# A nanobody at the leucine strand of NirD

A leucine on a β-strand marked the middle of this binding site on NirD, the small subunit of a Streptomyces nitrite reductase. In the starting nanobody (VHH), two binding loops, CDR2 and CDR3, met at that leucine, touching its nonpolar side chain and hydrogen bonding to its backbone. All structures and binding effects described here were predicted by computation, and none was measured.

Target sequence: MNTTTSGAVLQLLLGEDWLPICDRSALIPGRGVAALLPDGRQAALFVDRGGRTYAIDNRDPYSGAQVLSRGLTGTRDGRAFVASPLLKQCFDLETGRCLDDDAVAVTVYASRLAH

Starting nanobody: DVQLVESGGGLVQAGGSLRVSCAASGRTLSNRIIGWFRQAPGKEREFVAAIYWSTGVTYYADSVKGRFTISRDSAKNTVYLQMNSLKPEDTAVYYCAAAYNLLIHDGGVVDNANYWGQGTQVTVSS

In silico complex, binder last:
Amino acid sequence: MNTTTSGAVLQLLLGEDWLPICDRSALIPGRGVAALLPDGRQAALFVDRGGRTYAIDNRDPYSGAQVLSRGLTGTRDGRAFVASPLLKQCFDLETGRCLDDDAVAVTVYASRLAH
Amino acid sequence: DVQLVESGGGLVQAGGSLRVSCAASGRTLSNRIIGWFRQAPGKEREFVAAIYWSTGVTYYADSVKGRFTISRDSAKNTVYLQMNSLKPEDTAVYYCAAAYNLLIHDGGVVDNANYWGQGTQVTVSS
């Protein structure tokens, strides 16, 4: 199976549709980006060093600001997270849950790479 | 393919207004964001404003918020940029561009546009 990312397009599942978002080459490990979506939402996009992509809502639920793509990423207990640049809460990139507050989560978008 | 043609550039005094247009032809724009970038001599091209064709949702660079307004006319397949309260630092070639989505990193737009126009010069004098 050819798994190269050359020419691949990142898609997110929005409603019932897989929407093209960007070329895979626009994602750089450790450098989050925000995608400005047609419905007014913003997705924070990340890629790790192993090439896995993550997509979460860009809105920090504590501040209301569209900032999570600018957060510092890391791992805690083997779980990838992003820390909000404003209020420093950490969100699990796979589940969207706040690591320190079980009552708070951000939306996670299903993602795929398509050629 | 999509062709993008800018028009409406010119010379204007500081504090004045100018409207530039981007006419699109070819494929439909229905799943595209259409935007304006600008490039001053010796500087990198920077994002100005964008509008999603299908929804009308807009985005603006901080440096132009409150002064510039982007809009669209679906019947004419055209995007407009109304530029008010112009400053000398707004002097640049203004390019129309189309992409799937606008990507932002650390306050700056990541270049992922698929189509570009030829540019139109806007010059703001003191």

Numbering is sequential along each chain and follows no antibody scheme, and the central leucine is target Leu36. Residues belong to the nanobody unless assigned to NirD or the target. Each candidate was built on the current lead, the best design up to that point, and compared with it.

## The CDR3 flank and the CDR2 face

With p.Asp106Pro in CDR3, predicted affinity stayed about level, and the starting design remained the current lead. Aspartate and proline both merely grazed target Arg70. Neighbouring His105 exchanged its contacts with target Arg31 and the Gly32 backbone for one with target Val33, apparently an even trade.

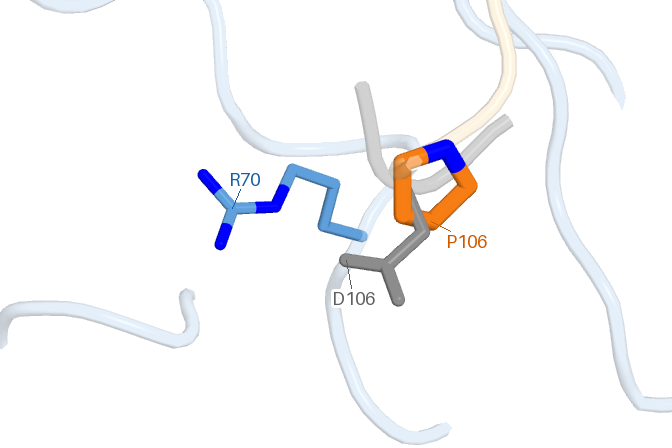
The p.Asp106Pro substitution beside target Arg70, with the old side chain in gray, the new one in orange and the target in blue. Only one of the repeated predictions is pictured each time, with dashes for its possible hydrogen bonds; a bond that most other predictions lack is treated as absent in the text.

The CDR2 substitution p.Tyr52Thr gave a better predicted binder and was carried forward. Tyrosine had lain across target Leu36, Leu37 and Pro38 and hydrogen bonded to the Leu36 backbone, whereas threonine touched only target Pro38. Ile33 of CDR1 now reached target Leu36 and Pro38, Thr55 moved its hydrogen bond from the backbone of target Pro38 to that of Asp39, and Tyr59 lost its hold on target Leu36 and Leu37. Removing the bulky ring may have let CDR1 settle against this nonpolar patch.

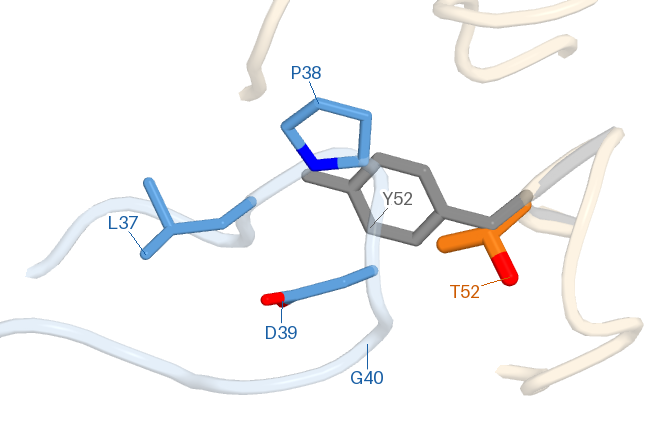
The p.Tyr52Thr substitution near target Leu37, Pro38, Asp39 and Gly40, with the old binder overlaid on the new pose.

## The target strands and their surroundings

Computed binding went down sharply with p.Asn101Glu in CDR3, and the substitution was dropped. Asparagine had rested against target Ile21 and hydrogen bonded to the backbone of target Pro20 and Ile21. The glutamate candidate could not be placed reliably on NirD, so its contacts were unknown. A longer side chain may have been hard to fit so close to the strand.

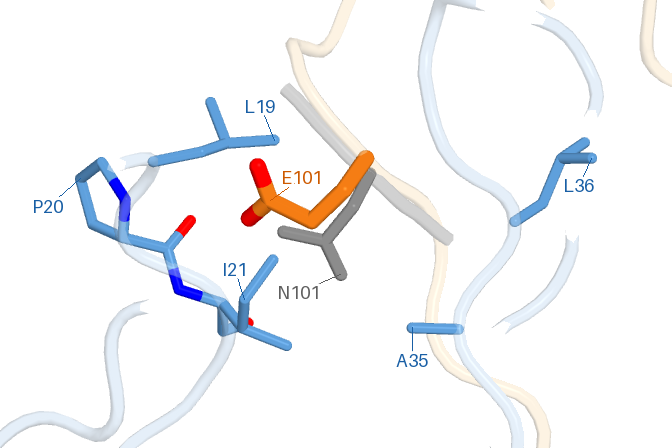
The p.Asn101Glu substitution with target Leu19, Pro20, Ile21, Ala35 and Leu36.

At the same position, p.Asn101Asp left computed binding essentially unchanged and was not adopted. Aspartate kept the contact with target Ile21 but lacked the asparagine's hydrogen bonds. Elsewhere, Thr52 met target Leu36, Tyr100 met target Pro20, and Asn112 bonded to the target Ile21 backbone. Aspartate has the charge of glutamate and the size of asparagine, which suggested that length had been glutamate's main problem.

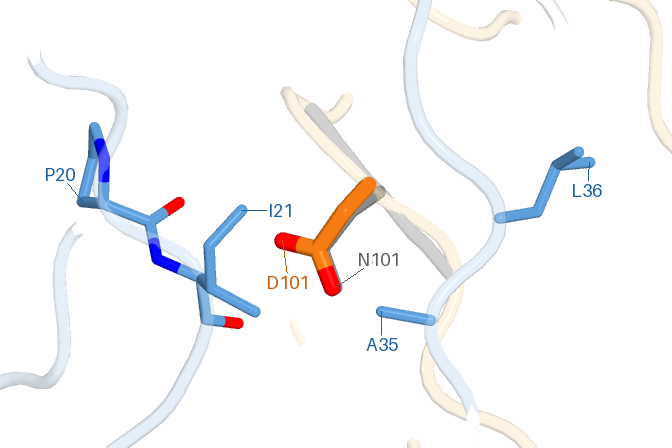
The p.Asn101Asp substitution facing target Pro20, Ile21, Ala35 and Leu36.

The candidate p.Ile33Val/p.Asn101Phe, altering CDR1 and CDR3, was predicted to bind far worse, and the current lead stood. Isoleucine had touched target Leu36, Leu37 and Pro38, of which valine reached only the proline. Phenylalanine spread over target Pro20, Ile21, Cys22 and Ala35 without the asparagine's hydrogen bonds. Its ring may have crowded the site, although this pair alone could not show which substitution was responsible.

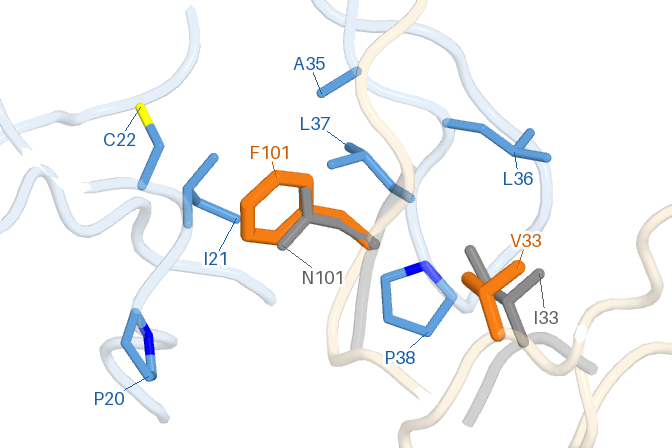
The p.Ile33Val/p.Asn101Phe pair with target Pro20 to Cys22 and Ala35 to Pro38.

In CDR2, p.Tyr59Glu produced a poorer predicted binder and was set aside. Both side chains only brushed target Leu36 and Gln42, so the contacts did not explain the loss.

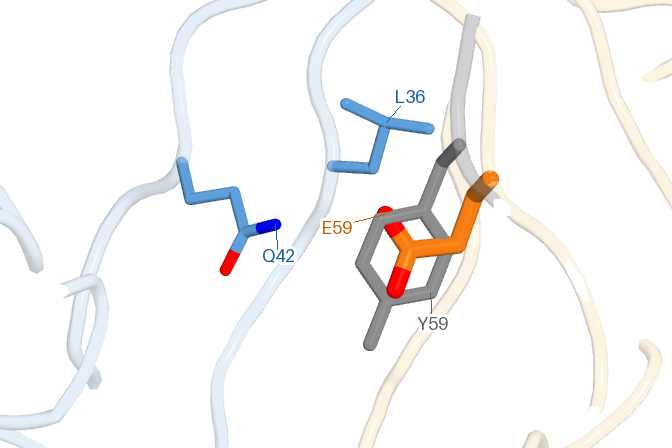
The p.Tyr59Glu substitution near target Leu36 and Gln42.

With p.Leu102Ser/p.Leu103Arg in CDR3, predicted affinity fell steeply, and both leucines were retained. Leu102 had lain against target Leu36 and shared a main-chain hydrogen bond with it, while Leu103 had covered target Cys22, Val33 and Ala35. No dependable model of the new complex emerged. A small polar residue and a long charged one would probably suit this nonpolar surface badly, but their effects could not be separated.

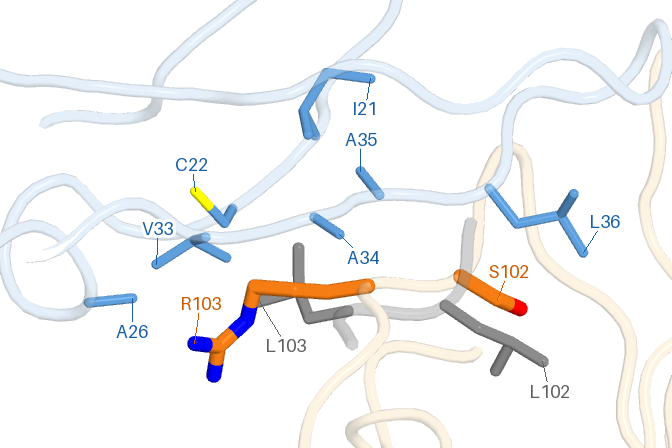
The p.Leu102Ser/p.Leu103Arg pair with target Ile21, Cys22, Ala26 and Val33 to Leu36.

The p.Asn101Ala candidate was expected to be a stronger binder and became the current lead. Alanine kept the contact with target Ile21 while giving up the asparagine's hydrogen bonds. Thr52 gained contact with target Leu36, Tyr100 with target Pro20, and Asp106 formed a salt bridge with target Arg31. Size offered a consistent reading of position 101: a methyl group probably let the loop seat comfortably, asparagine and aspartate were tolerated, and larger side chains got in the way.

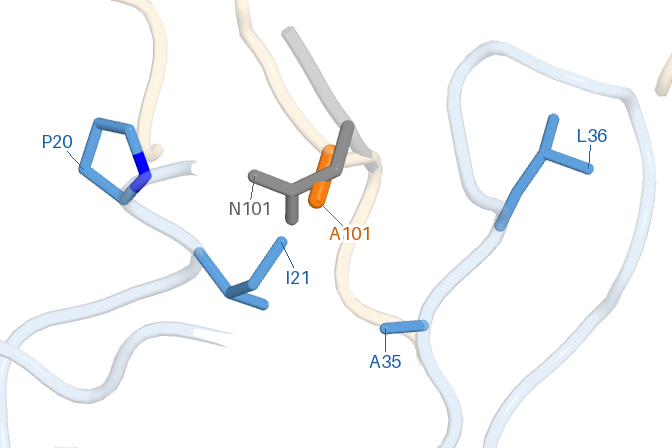
The p.Asn101Ala substitution beside target Pro20, Ile21, Ala35 and Leu36.

The CDR3 pair p.Leu103Ile/p.Asp106Trp was predicted to bind about as well as the current lead and was not kept. Isoleucine preserved the leucine's contacts with target Cys22, Val33 and Ala35 and added target Ile21. Tryptophan lost the salt bridge to target Arg31 and found no lasting partner. Either both changes mattered little, or a gain offset a loss.

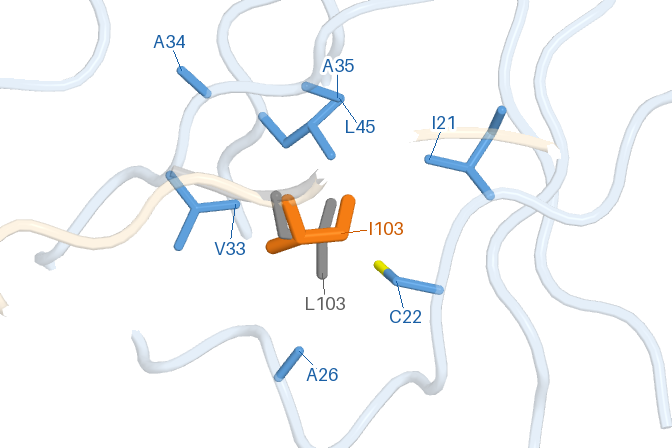
The p.Leu103Ile substitution among target Ile21, Cys22, Val33, Ala35 and Leu45.

## The stretch from target Leu36 to Asp39

In CDR1, p.Ile33Ala made a far poorer predicted binder, so isoleucine stayed. It had spanned target Leu36, Leu37 and Pro38, and alanine held none of them. Asn31 picked up target Pro38, but Thr55 lost its bond to the target Asp39 backbone and Asp106 its salt bridge to target Arg31. A methyl group was probably too short to cover this patch, in contrast to its fit at position 101.

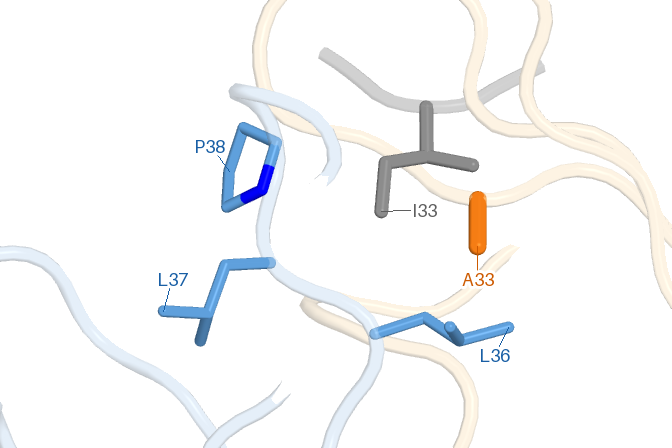
The p.Ile33Ala substitution opposite target Leu36, Leu37 and Pro38.

After p.Thr55Val in CDR2, computed binding hardly moved, and the current lead was unchanged. Valine resembles threonine in shape but has no hydroxyl, so it still touched target Asp39 while losing the hydrogen bond to that residue's backbone. The bond seemed to bring little net benefit, perhaps because water could satisfy the same groups.

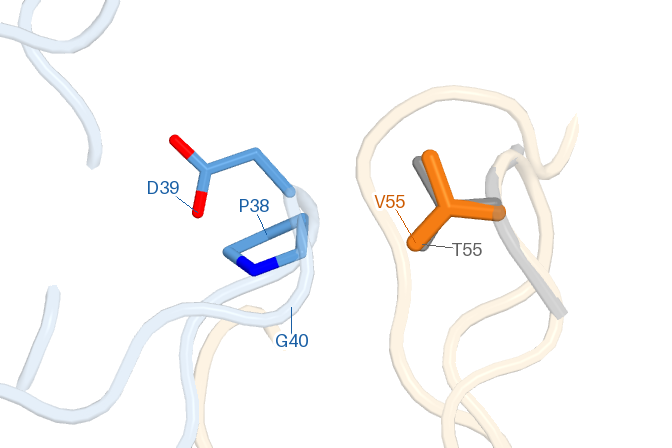
The p.Thr55Val substitution by target Pro38, Asp39 and Gly40.

The CDR3 candidate p.Leu102Thr was expected to be a much weaker binder and was discarded. Threonine kept both the main-chain hydrogen bond and the contact with target Leu36, although Thr55 came away from target Asp39. The local contacts therefore did not account for so large a drop. One possibility was that a short, partly polar side chain buried the target leucine less completely.

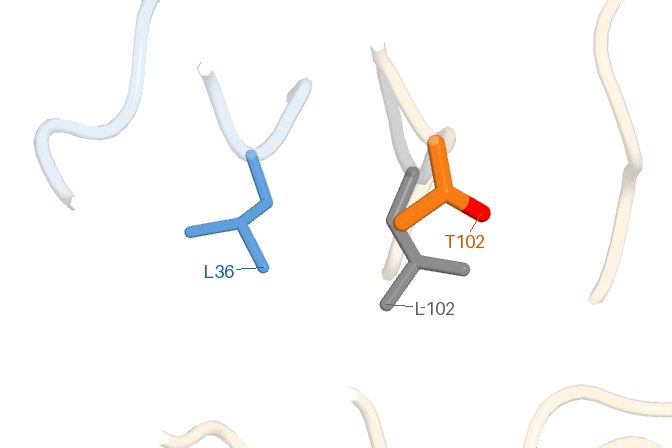
The p.Leu102Thr substitution against target Leu36.

## The loop around target Arg31 and the adjoining strand

With p.Ile33Val/p.His105Arg, predicted affinity rose, and both substitutions entered the current lead. In CDR3, histidine had touched and hydrogen bonded to target Arg31. Arginine instead bonded to the backbone of target Ala26 and Gly32 and lay along target Ile28 and Val33, despite the nearby positive charge of target Arg31. In CDR1, valine only skimmed target Leu36 to Pro38, which isoleucine had covered. Asn112 gained target Cys22, while Thr55 lost its bond to target Asp39, Leu103 its contact with target Val33, and Ile104 its packing against target Ala34.

Arginine's long chain and hydrogen-bond donors plausibly suited a loop offering both nonpolar side chains and backbone carbonyls. Neither substitution was tested alone, however, so the gain belonged to the pair. Valine's presence here also made Phe101 the likelier cause of the earlier loss with p.Ile33Val/p.Asn101Phe.

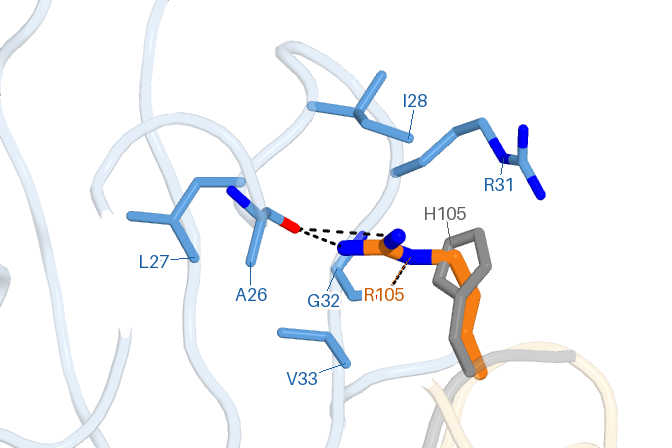
The p.His105Arg substitution with target Ala26, Ile28, Arg31, Gly32 and Val33.

One residue along, p.Asp106Arg was predicted to bind worse, and aspartate was kept. The salt bridge to target Arg31 gave way to contact with the like-charged target Arg70, and Arg105 lost touch with target Ile28. Since candidates with proline or tryptophan here had shown no clear loss, added positive charge among arginines was a likelier explanation than the missing aspartate alone.

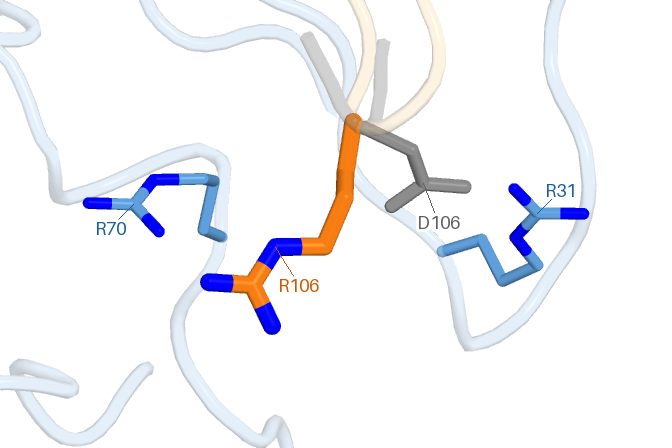
The p.Asp106Arg substitution near target Arg31 and Arg70.

With p.Ile104Leu in CDR3, computed binding went down a long way, and the current lead held. Leucine kept the main-chain hydrogen bond with target Ala34 and added contact with target Leu36, while the binder's Val33 closed onto target Leu36 to Pro38. However, Asn31 lost target Leu19, Thr52 lost target Leu36, and Arg105 lost target Ile28. Moving the side-chain branch outward by one carbon may have shifted how the nanobody sat, though these mixed changes did not clearly explain the size of the fall.

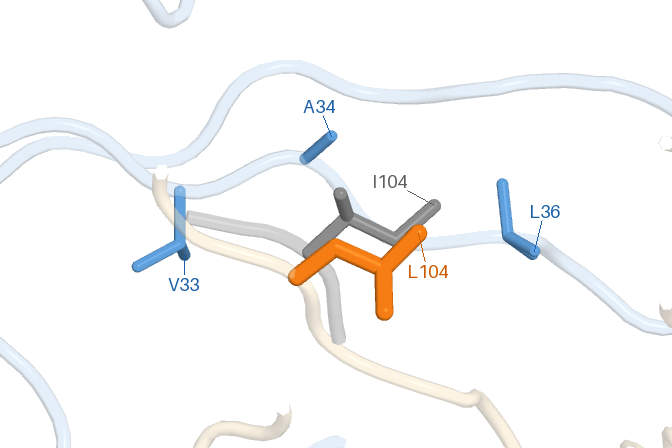
The p.Ile104Leu substitution alongside target Val33, Ala34 and Leu36.

## The whole interface

The best design overall carried p.Ile33Val/p.Tyr52Thr/p.Asn101Ala/p.His105Arg. It was predicted to bind far better than the starting nanobody, and its interface was modelled with confidence.

Final nanobody: DVQLVESGGGLVQAGGSLRVSCAASGRTLSNRVIGWFRQAPGKEREFVAAITWSTGVTYYADSVKGRFTISRDSAKNTVYLQMNSLKPEDTAVYYCAAAYALLIRDGGVVDNANYWGQGTQVTVSS

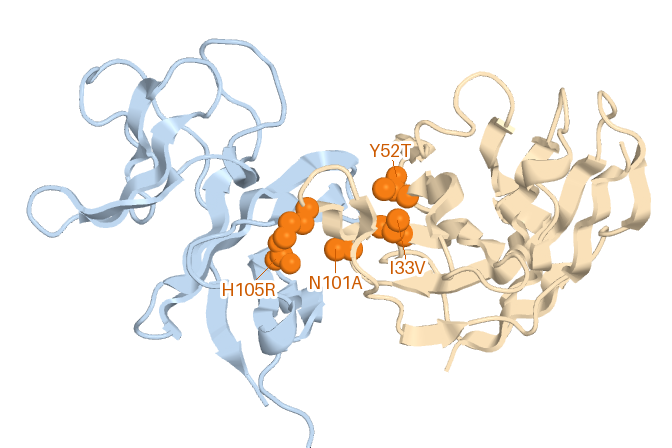
The final complex, with NirD in pale blue, the nanobody in pale orange and the side chains that differ from the start as orange spheres.

The predictions favored a CDR3 whose main chain paired with target Ala34 and Leu36, carrying leucine at 102, leucine or possibly isoleucine at 103, and isoleucine at 104. Beside this core they preferred small residues: alanine at 101 against target Ile21, and threonine over tyrosine at 52. Position 33 appeared to need a branched nonpolar side chain, either isoleucine or, alongside Arg105, valine. In that pairing, the arginine reached the backbone of target Ala26 and Gly32. Position 55 accepted threonine or valine, and position 106 tolerated acidic or neutral residues.

The predictions disfavored long or bulky residues at 101, polar replacements in the Leu102 and Leu103 pair, leucine at 104, alanine at 33, glutamate at 59, and a positive charge at 106 near the target's arginines.